# Redesigning a minibinder against a DUF695 domain-containing protein from Cytophagales

Target, DUF695 domain-containing protein: MSYDFAIVGGTFNSYTFQTANLIVYEVKFKPTPYLFGESSSFAPHVYEFSIIVANNPTAANPAFDDRTSHTIAAIFTSFFNRSDELIIIYICDSSDGRQLTRKRKFNSWFYSFVDEDFVKYDDILRDVNGEKYPVALILKEQNPYKAQIISEFIALIGGYNVGK

Starting binder, a 91-residue minibinder: MSAEELLELSEKIKEAGLELLNEIFGSSEDDVSFVLIFSRDEEDGSRILTINIFDRKTGEFYSVTVNLGGDVDTIVEDFAEQYEEVLEEAR

Here is the predicted structure of the unmutated complex.
């Protein structure tokens, strides 16, 4: 069972929902066409997933909630139903040392959402300071850009991690 | 297969794959990319998972396909047996 969610839209393709204990989440799918270079034919179809706590009246960090997971899964379904060409990237923020928790949460949401015909690509991105960021790429198995985007993402990760 | 079982499966497959690569080639988590492709067998429609593994330490690409019929531990064992055979041929 999920919470009701609102489709806010806008340039970041936003969704919002409120939990039973009045925590408000905002989910965004921000266009990121420049990540792989502007000339790539799939570039207009690439979006970065993010989720934030927009309001938390509870004075505590939000606890894991099955209804929240099902709501996020329903939001993924709503977004992916727009087109077979969509490509979602998630980069786990590592600035506070909780990137493995974020990775595990994202994986839980994906497997609550996934139907039988999806691709999930997992890797680790290193920045110039050597900081590690778990990253995930998800797309429909029938996505016409599947082979091209996987190849280019492997090259992108290799370029960041080893300078080429 | 439930969401919880798929999560467990994905974690155990990656753990088994990394253990074998570390043992044979000394590769670490940072060296290895996993691409999991959930699909169906074209002939009988059964649910399958293709695990594509790129090891940057060796420069090698590996692909193993498992049938998703059965429980998690059986599927992981099938993956590990197939993958170990592939890695031994690559040595």

The binder meets the target on two sides of one site. Its first helix lies by the target helix containing Lys103, Arg104, Asn107, Tyr111 and Ser112. Its first strand, Ser33 to Arg40, pairs backbone to backbone with the target strand running from about Phe118 to Asp122. Binder Val35 and Phe54 also reach target Ile150 and Ile154, on another helix. Charge surrounds this core: target Lys120, Arg126 and Lys132 are positive, while Glu116, Asp117, Asp122 and Asp123 are negative.

The structures and the effects on binding described here are all computed; none has been measured. Each candidate is compared with the parent sequence, meaning the best design so far, and takes its place only if it is a better predicted binder.

## p.Leu6Glu/p.Ile37Leu

This candidate puts Glu at helix position 6 and Leu at strand position 37, and is a much poorer predicted binder. In the parent sequence, Leu6 rests against target Tyr111 and Ile37 against target Val119. The model finds no reliable placement for the candidate, so its new contacts cannot be read. A charged Glu probably suits the Tyr111 surface less well than a greasy Leu. The parent sequence stays.

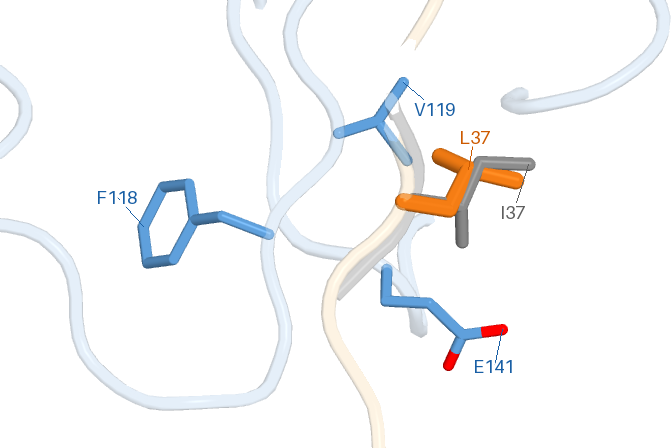
Close-up of p.Ile37Leu, laid onto the earlier design's pose, with the old side chain gray, the new one orange and target Phe118, Val119 and Glu141 blue. Only one of the repeated predictions is pictured each time, with dashes for its possible hydrogen bonds; a bond that most other predictions lack is treated as absent in the text.

## p.Ala3Ser/p.Glu11Asp/p.Phe38His

With Ser at 3, Asp at 11 and His at 38, the candidate is a much poorer predicted binder. Ser3 still touches target Tyr111 and Ser112, and His38 keeps both its contact with Tyr111 and its backbone pairing with Phe118. Ser33 even gains a hydrogen bond to target Tyr121. What disappears is the salt bridge from binder Glu11 to target Arg104, perhaps because Asp is shorter. That alone hardly accounts for so large a drop. The parent sequence is unchanged.

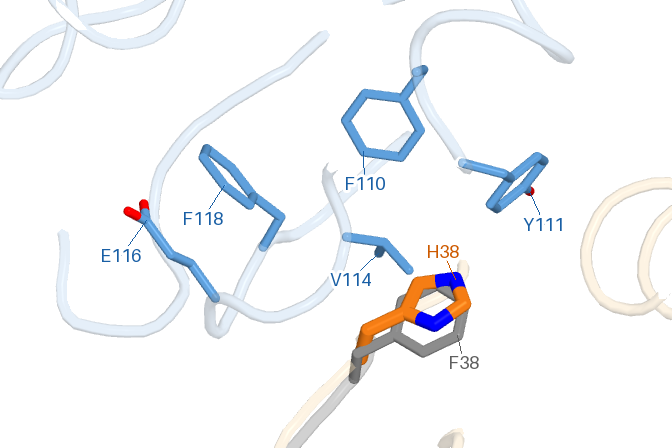
Close-up of p.Phe38His with target Phe110, Tyr111, Val114, Glu116 and Phe118.

## p.Asp30Ser/p.Arg40Met/p.Arg47Gln

Three charged binder residues become neutral here, and the result is a much poorer predicted binder. In the parent sequence, Asp30 forms salt bridges with target Arg126 and Lys132, while Arg40 and Arg47 both pair with target Glu116. The candidate has no trustworthy modelled pose. Loss of charge pairing is the likely reason, though the three replacements cannot be separated. None is kept.

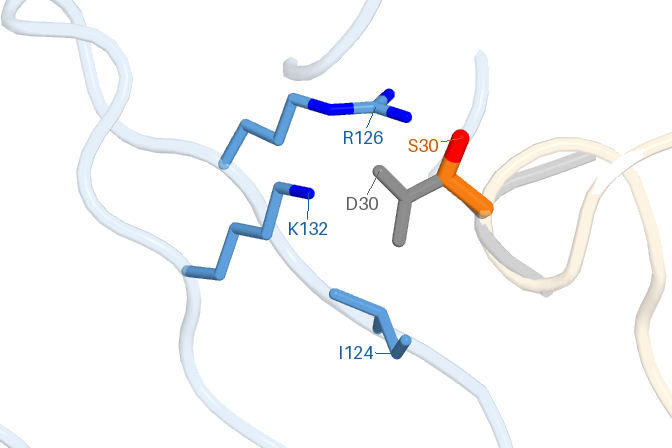
Close-up of p.Asp30Ser, laid onto the earlier design's pose, with target Ile124, Arg126 and Lys132.

## p.Phe38Ser/p.Phe54Leu

Replacing two aromatic residues, Phe38 with Ser and Phe54 with Leu, gives a much poorer predicted binder. Phe38 covers target Tyr111 and pairs through its backbone with Phe118; Phe54, on the second strand, sits against target Ile154. The candidate's placement is too uncertain to compare contacts. Small, polar Ser presumably leaves Tyr111 poorly covered. The parent sequence remains.

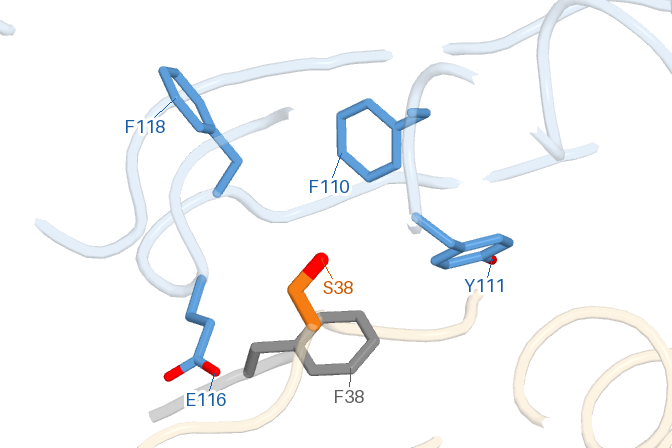
Close-up of p.Phe38Ser with target Phe110, Tyr111, Glu116 and Phe118.

## p.Leu7Ser/p.Lys14Arg/p.Glu29Phe

Combining Ser7, Arg14 and Phe29 makes a poorer predicted binder, though the fall is less severe than those above. Leu7 touches target Asn107 and Tyr111; Ser7 keeps only Tyr111, probably because it is smaller. Lys14 loses its salt bridge with target Asp122, leaving Arg14 with a marginal contact, and Phe29 no longer holds target Ile124. The Glu11 salt bridge to Arg104 and the Phe34 backbone pairing with Asp122 also go. New contacts from Ser33 to Tyr121 and Arg47 to Asp117 do not compensate. The parent sequence carries on.

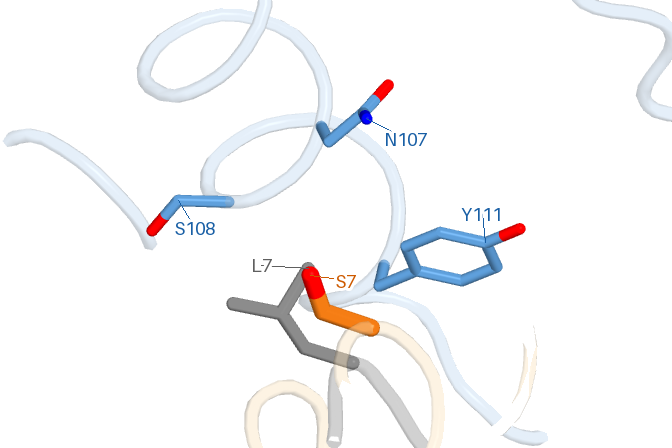
Close-up of p.Leu7Ser with target Asn107, Ser108 and Tyr111.

## p.Leu6Ile/p.Ile37Gly

A mild change at position 6 is joined by loss of the whole side chain at 37, and the candidate is a much poorer predicted binder. Leu6 and Ile37 contact target Tyr111 and Val119 respectively, but the new pose is unreliable. Gly37 has no side chain to offer Val119, which may matter more than the swap of Leu for similarly greasy Ile. The pair is dropped.

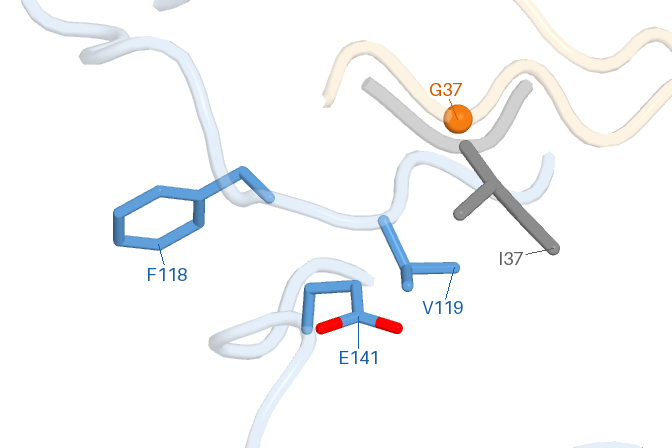
Close-up of p.Ile37Gly, laid onto the earlier design's pose, with target Phe118, Val119 and Glu141.

## p.Leu7Met/p.Leu36Ala/p.Phe38Leu

These three replacements all stay nonpolar, yet together they yield a much poorer predicted binder. Leu7 contacts target Asn107 and Tyr111, Leu36 pairs with Lys120 through its backbone, and Phe38 meets Tyr111. No dependable pose emerges to show which contacts survive. One plausible cause is that Leu38 lacks the aromatic ring Phe sets against Tyr111. The parent sequence holds.

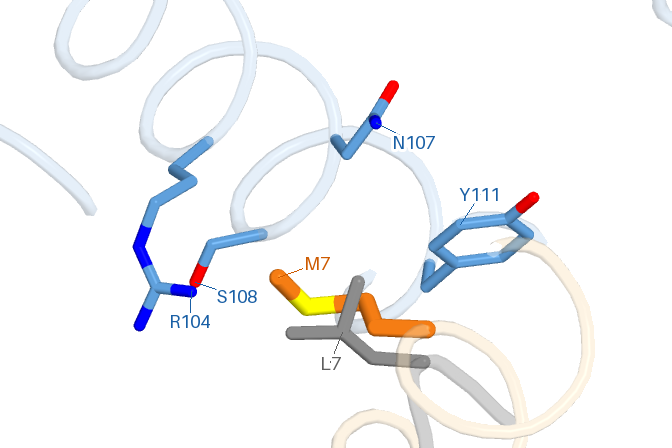
Close-up of p.Leu7Met with target Arg104, Asn107, Ser108 and Tyr111.

## p.Phe38Met/p.Arg56Leu

Met at strand position 38 and Leu at loop position 56 give a much poorer predicted binder. Phe38 lies against target Tyr111, and Arg56 forms a salt bridge with target Asp123. The model cannot place the candidate with confidence. Uncharged Leu56 cannot replace that salt bridge, a probable contributor, but the effect of Met38 is not isolated. Neither replacement is carried forward.

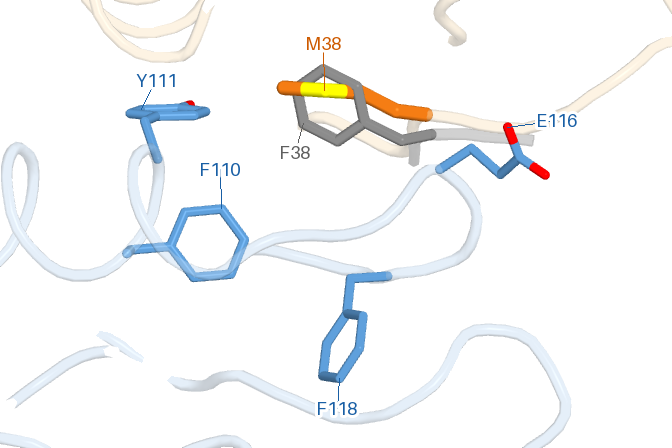
Close-up of p.Phe38Met, laid onto the earlier design's pose, with target Phe110, Tyr111, Glu116 and Phe118.

## p.Glu29Thr/p.Arg40His/p.Phe54Trp

Thr29, His40 and Trp54 together produce a much poorer predicted binder, and the binder settles in a different pose. Thr29 has no lasting target contact, and His40 trades Arg40's salt bridge with target Glu116 for slight contact with Asp122 and Asp123. Trp54 leaves Ile154 for target Phe113, Val114 and Asp115. Trp may simply be too large for the place Phe54 occupies. The parent sequence is retained.

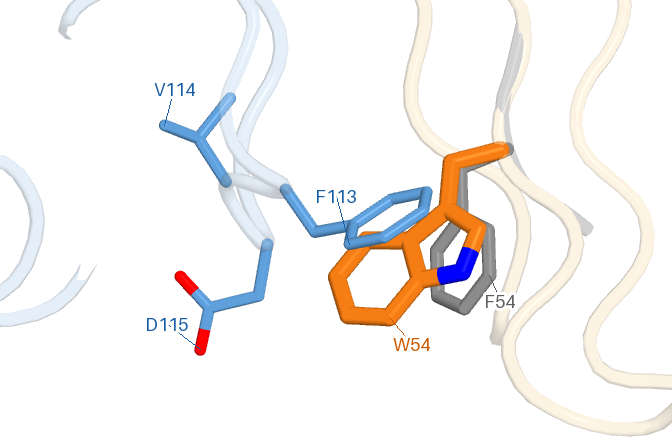
Close-up of p.Phe54Trp, the old binder laid onto the new pose, with target Phe113, Val114 and Asp115.

## p.Ser10Glu/p.Glu29Asp

Glu at helix position 10 and Asp at loop position 29 make a better predicted binder. Ser10 only touches target Tyr111; Glu10 keeps that contact, adds hydrogen bonds to Asn107 and Tyr111, and forms a salt bridge with Lys120. Asp29 still touches Ile124 and gains a salt bridge with Lys132. Negative charge near these lysines probably helps, despite Glu10 also sitting close to target Asp122. Both replacements are carried forward, their separate shares unknown.

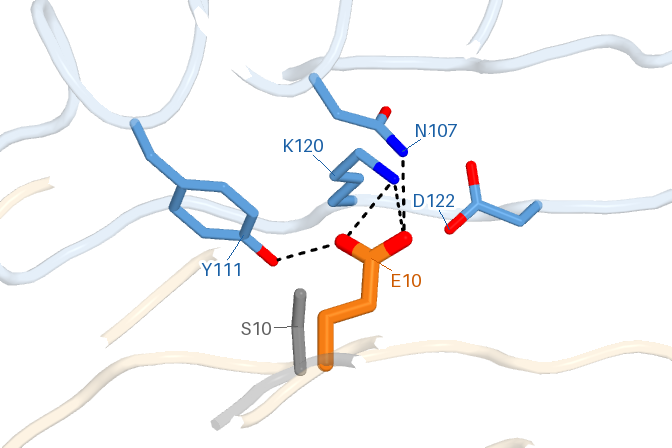
Close-up of p.Ser10Glu with target Asn107, Tyr111, Lys120 and Asp122.

## p.Leu6Asn/p.Arg56Leu

On the new parent sequence, Asn6 with Leu56 is a poorer predicted binder. Asn6 still touches target Tyr111. Arg56 had a salt bridge with target Asp123 and contacts with Ile157 and Gly158; Leu56 keeps only Gly158. Lost charge pairing with Asp123 is a reasonable explanation. Asp29 also loses Ile124, and Lys14 loses some contact with Asp122, while Leu7 gains Ser108 and Ser33 gains Tyr121. The parent sequence stands.

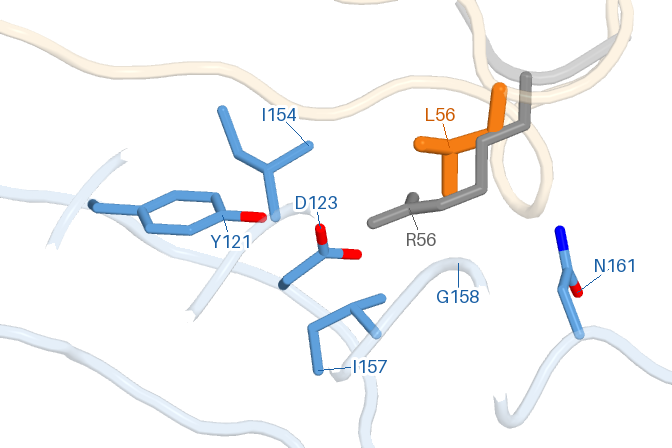
Close-up of p.Arg56Leu with target Tyr121, Asp123, Ile154, Ile157, Gly158 and Asn161.

## p.Val35Ile/p.Asp41Ser/p.Leu87Val

This set of Ile35, Ser41 and Val87 gives a better predicted binder. Only position 35 meets the target: Ile35 touches Tyr121 and Ile150, just as Val35 does. Positions 41 and 87 have no steady target contact before or after. The slightly larger Ile may fill the greasy contact better, but the contact pattern itself does not explain the gain. All three replacements join the parent sequence.

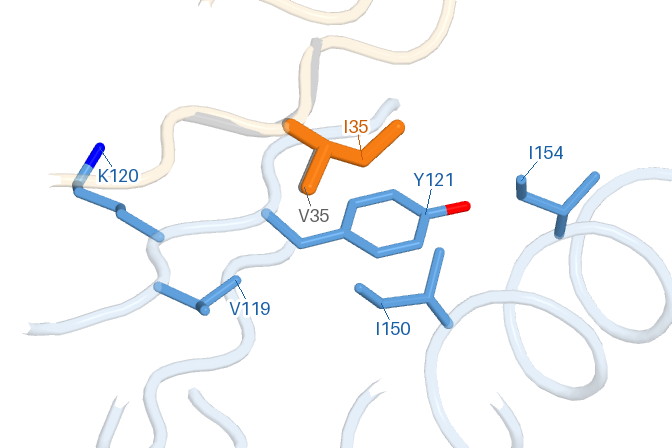
Close-up of p.Val35Ile with target Val119, Lys120, Tyr121, Ile150 and Ile154.

## p.Leu6Ala/p.Arg40Ala

Trimming both Leu6 and Arg40 to Ala leads to a much poorer predicted binder. Leu6 contacts target Tyr111, whereas Arg40 in this parent sequence only grazes target Asp117. The candidate's pose is not reliable. Ala6 offers less greasy surface to Tyr111, a likely factor, although Arg40 changes at the same time. The parent sequence keeps its place.

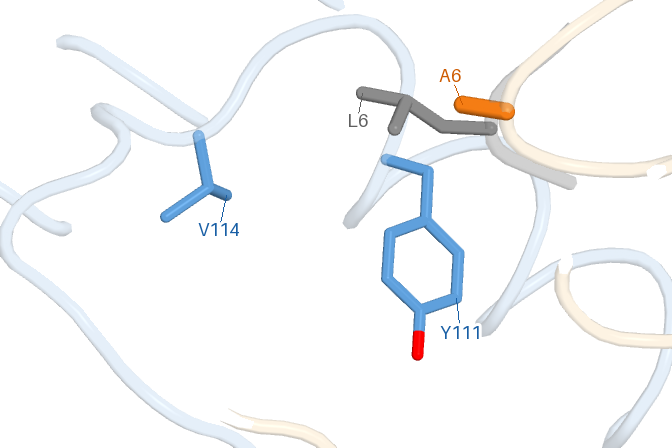
Close-up of p.Leu6Ala with target Tyr111 and Val114.

## p.Glu10Gln/p.Ser33Glu

Gln10 and Glu33 combine into a much poorer predicted binder. Gln10 retains hydrogen bonds to target Tyr111 and Lys120 but loses the salt bridge with Lys120 and the bond to Asn107. Glu33 bonds to Tyr121, yet its negative charge lies near target Asp123, where Ser33 had made a hydrogen bond. That repulsion probably hurts. Asp29 and Asp30 also lose Ile124, though Asp30 gains a salt bridge with Lys132. Neither replacement is adopted.

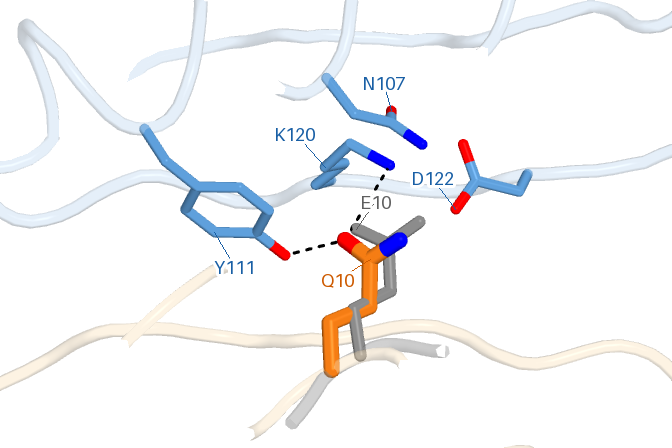
Close-up of p.Glu10Gln with target Asn107, Tyr111, Lys120 and Asp122.

## p.Leu6Asp/p.Glu10Arg/p.Arg47Lys

Asp6, Arg10 and Lys47 make a much poorer predicted binder. In the parent sequence, Leu6 touches target Tyr111, Glu10 pairs with Lys120, and Arg47 forms a salt bridge with Asp117. The candidate lacks a confident placement. Arg10 would put positive charge where Glu10 meets Lys120, a likely source of trouble, but the three effects cannot be divided. The parent sequence is unchanged.

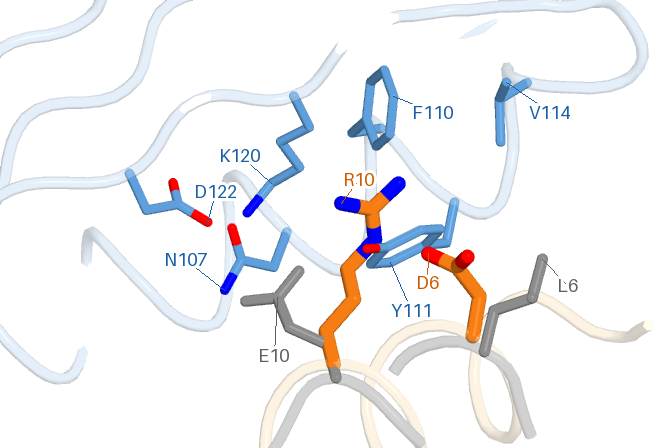
Close-up of p.Leu6Asp/p.Glu10Arg, laid onto the earlier design's pose, with target Asn107, Phe110, Tyr111, Val114, Lys120 and Asp122.

## The best design

The overall best is the candidate that added Ile35, Ser41 and Val87 to Glu10 and Asp29. It is a much better predicted binder than the starting design, and its modelled interface is confident.

Final binder: MSAEELLELEEKIKEAGLELLNEIFGSSDDDVSFILIFSRSEEDGSRILTINIFDRKTGEFYSVTVNLGGDVDTIVEDFAEQYEEVVEEAR

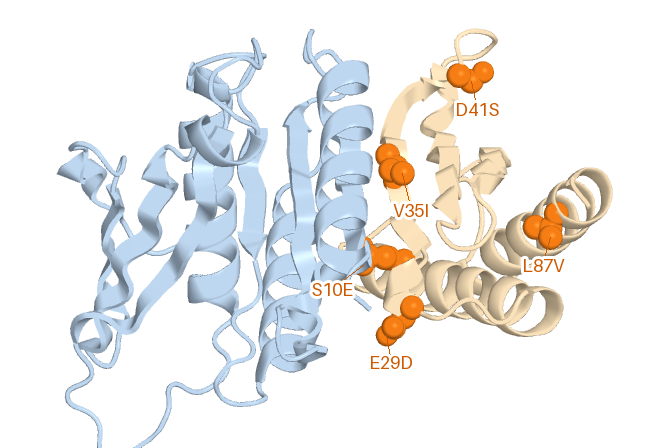
The whole final complex, with the target pale blue, the binder pale orange and the side chains that differ from the start shown as orange spheres.

## What this target wants from a binder

The predictions favor a greasy helix face against target Tyr111, with Leu at binder positions 6 and 7. Every replacement tried at either position, polar or nonpolar, sits in a poorer candidate, though always with companions. Position 10 favors Glu, which can pair with Lys120; candidates with Gln or Arg there fare much worse, again in combination.

On the strand, the backbone pairing with the target needs side chains that suit it. Phe is favored at 38, since candidates with His, Ser, Leu or Met all fall far, and Ile at 37 over Leu or Gly. Ile at 35 is compatible with the best design. Phe54 also looks worth keeping: the candidates with smaller Leu and larger Trp are both much poorer.

Around this core, charge should complement the target. Asp29 and Asp30 face its Lys132 and Arg126, Glu11 faces Arg104, and Lys14, Arg47 and Arg56 face Asp122, Asp117 and Asp123. The predictions advise against neutralizing these positions, or placing Glu at 33 near Asp123. Because most replacements were tested together, these are preferences for whole combinations, not proven rules for single residues.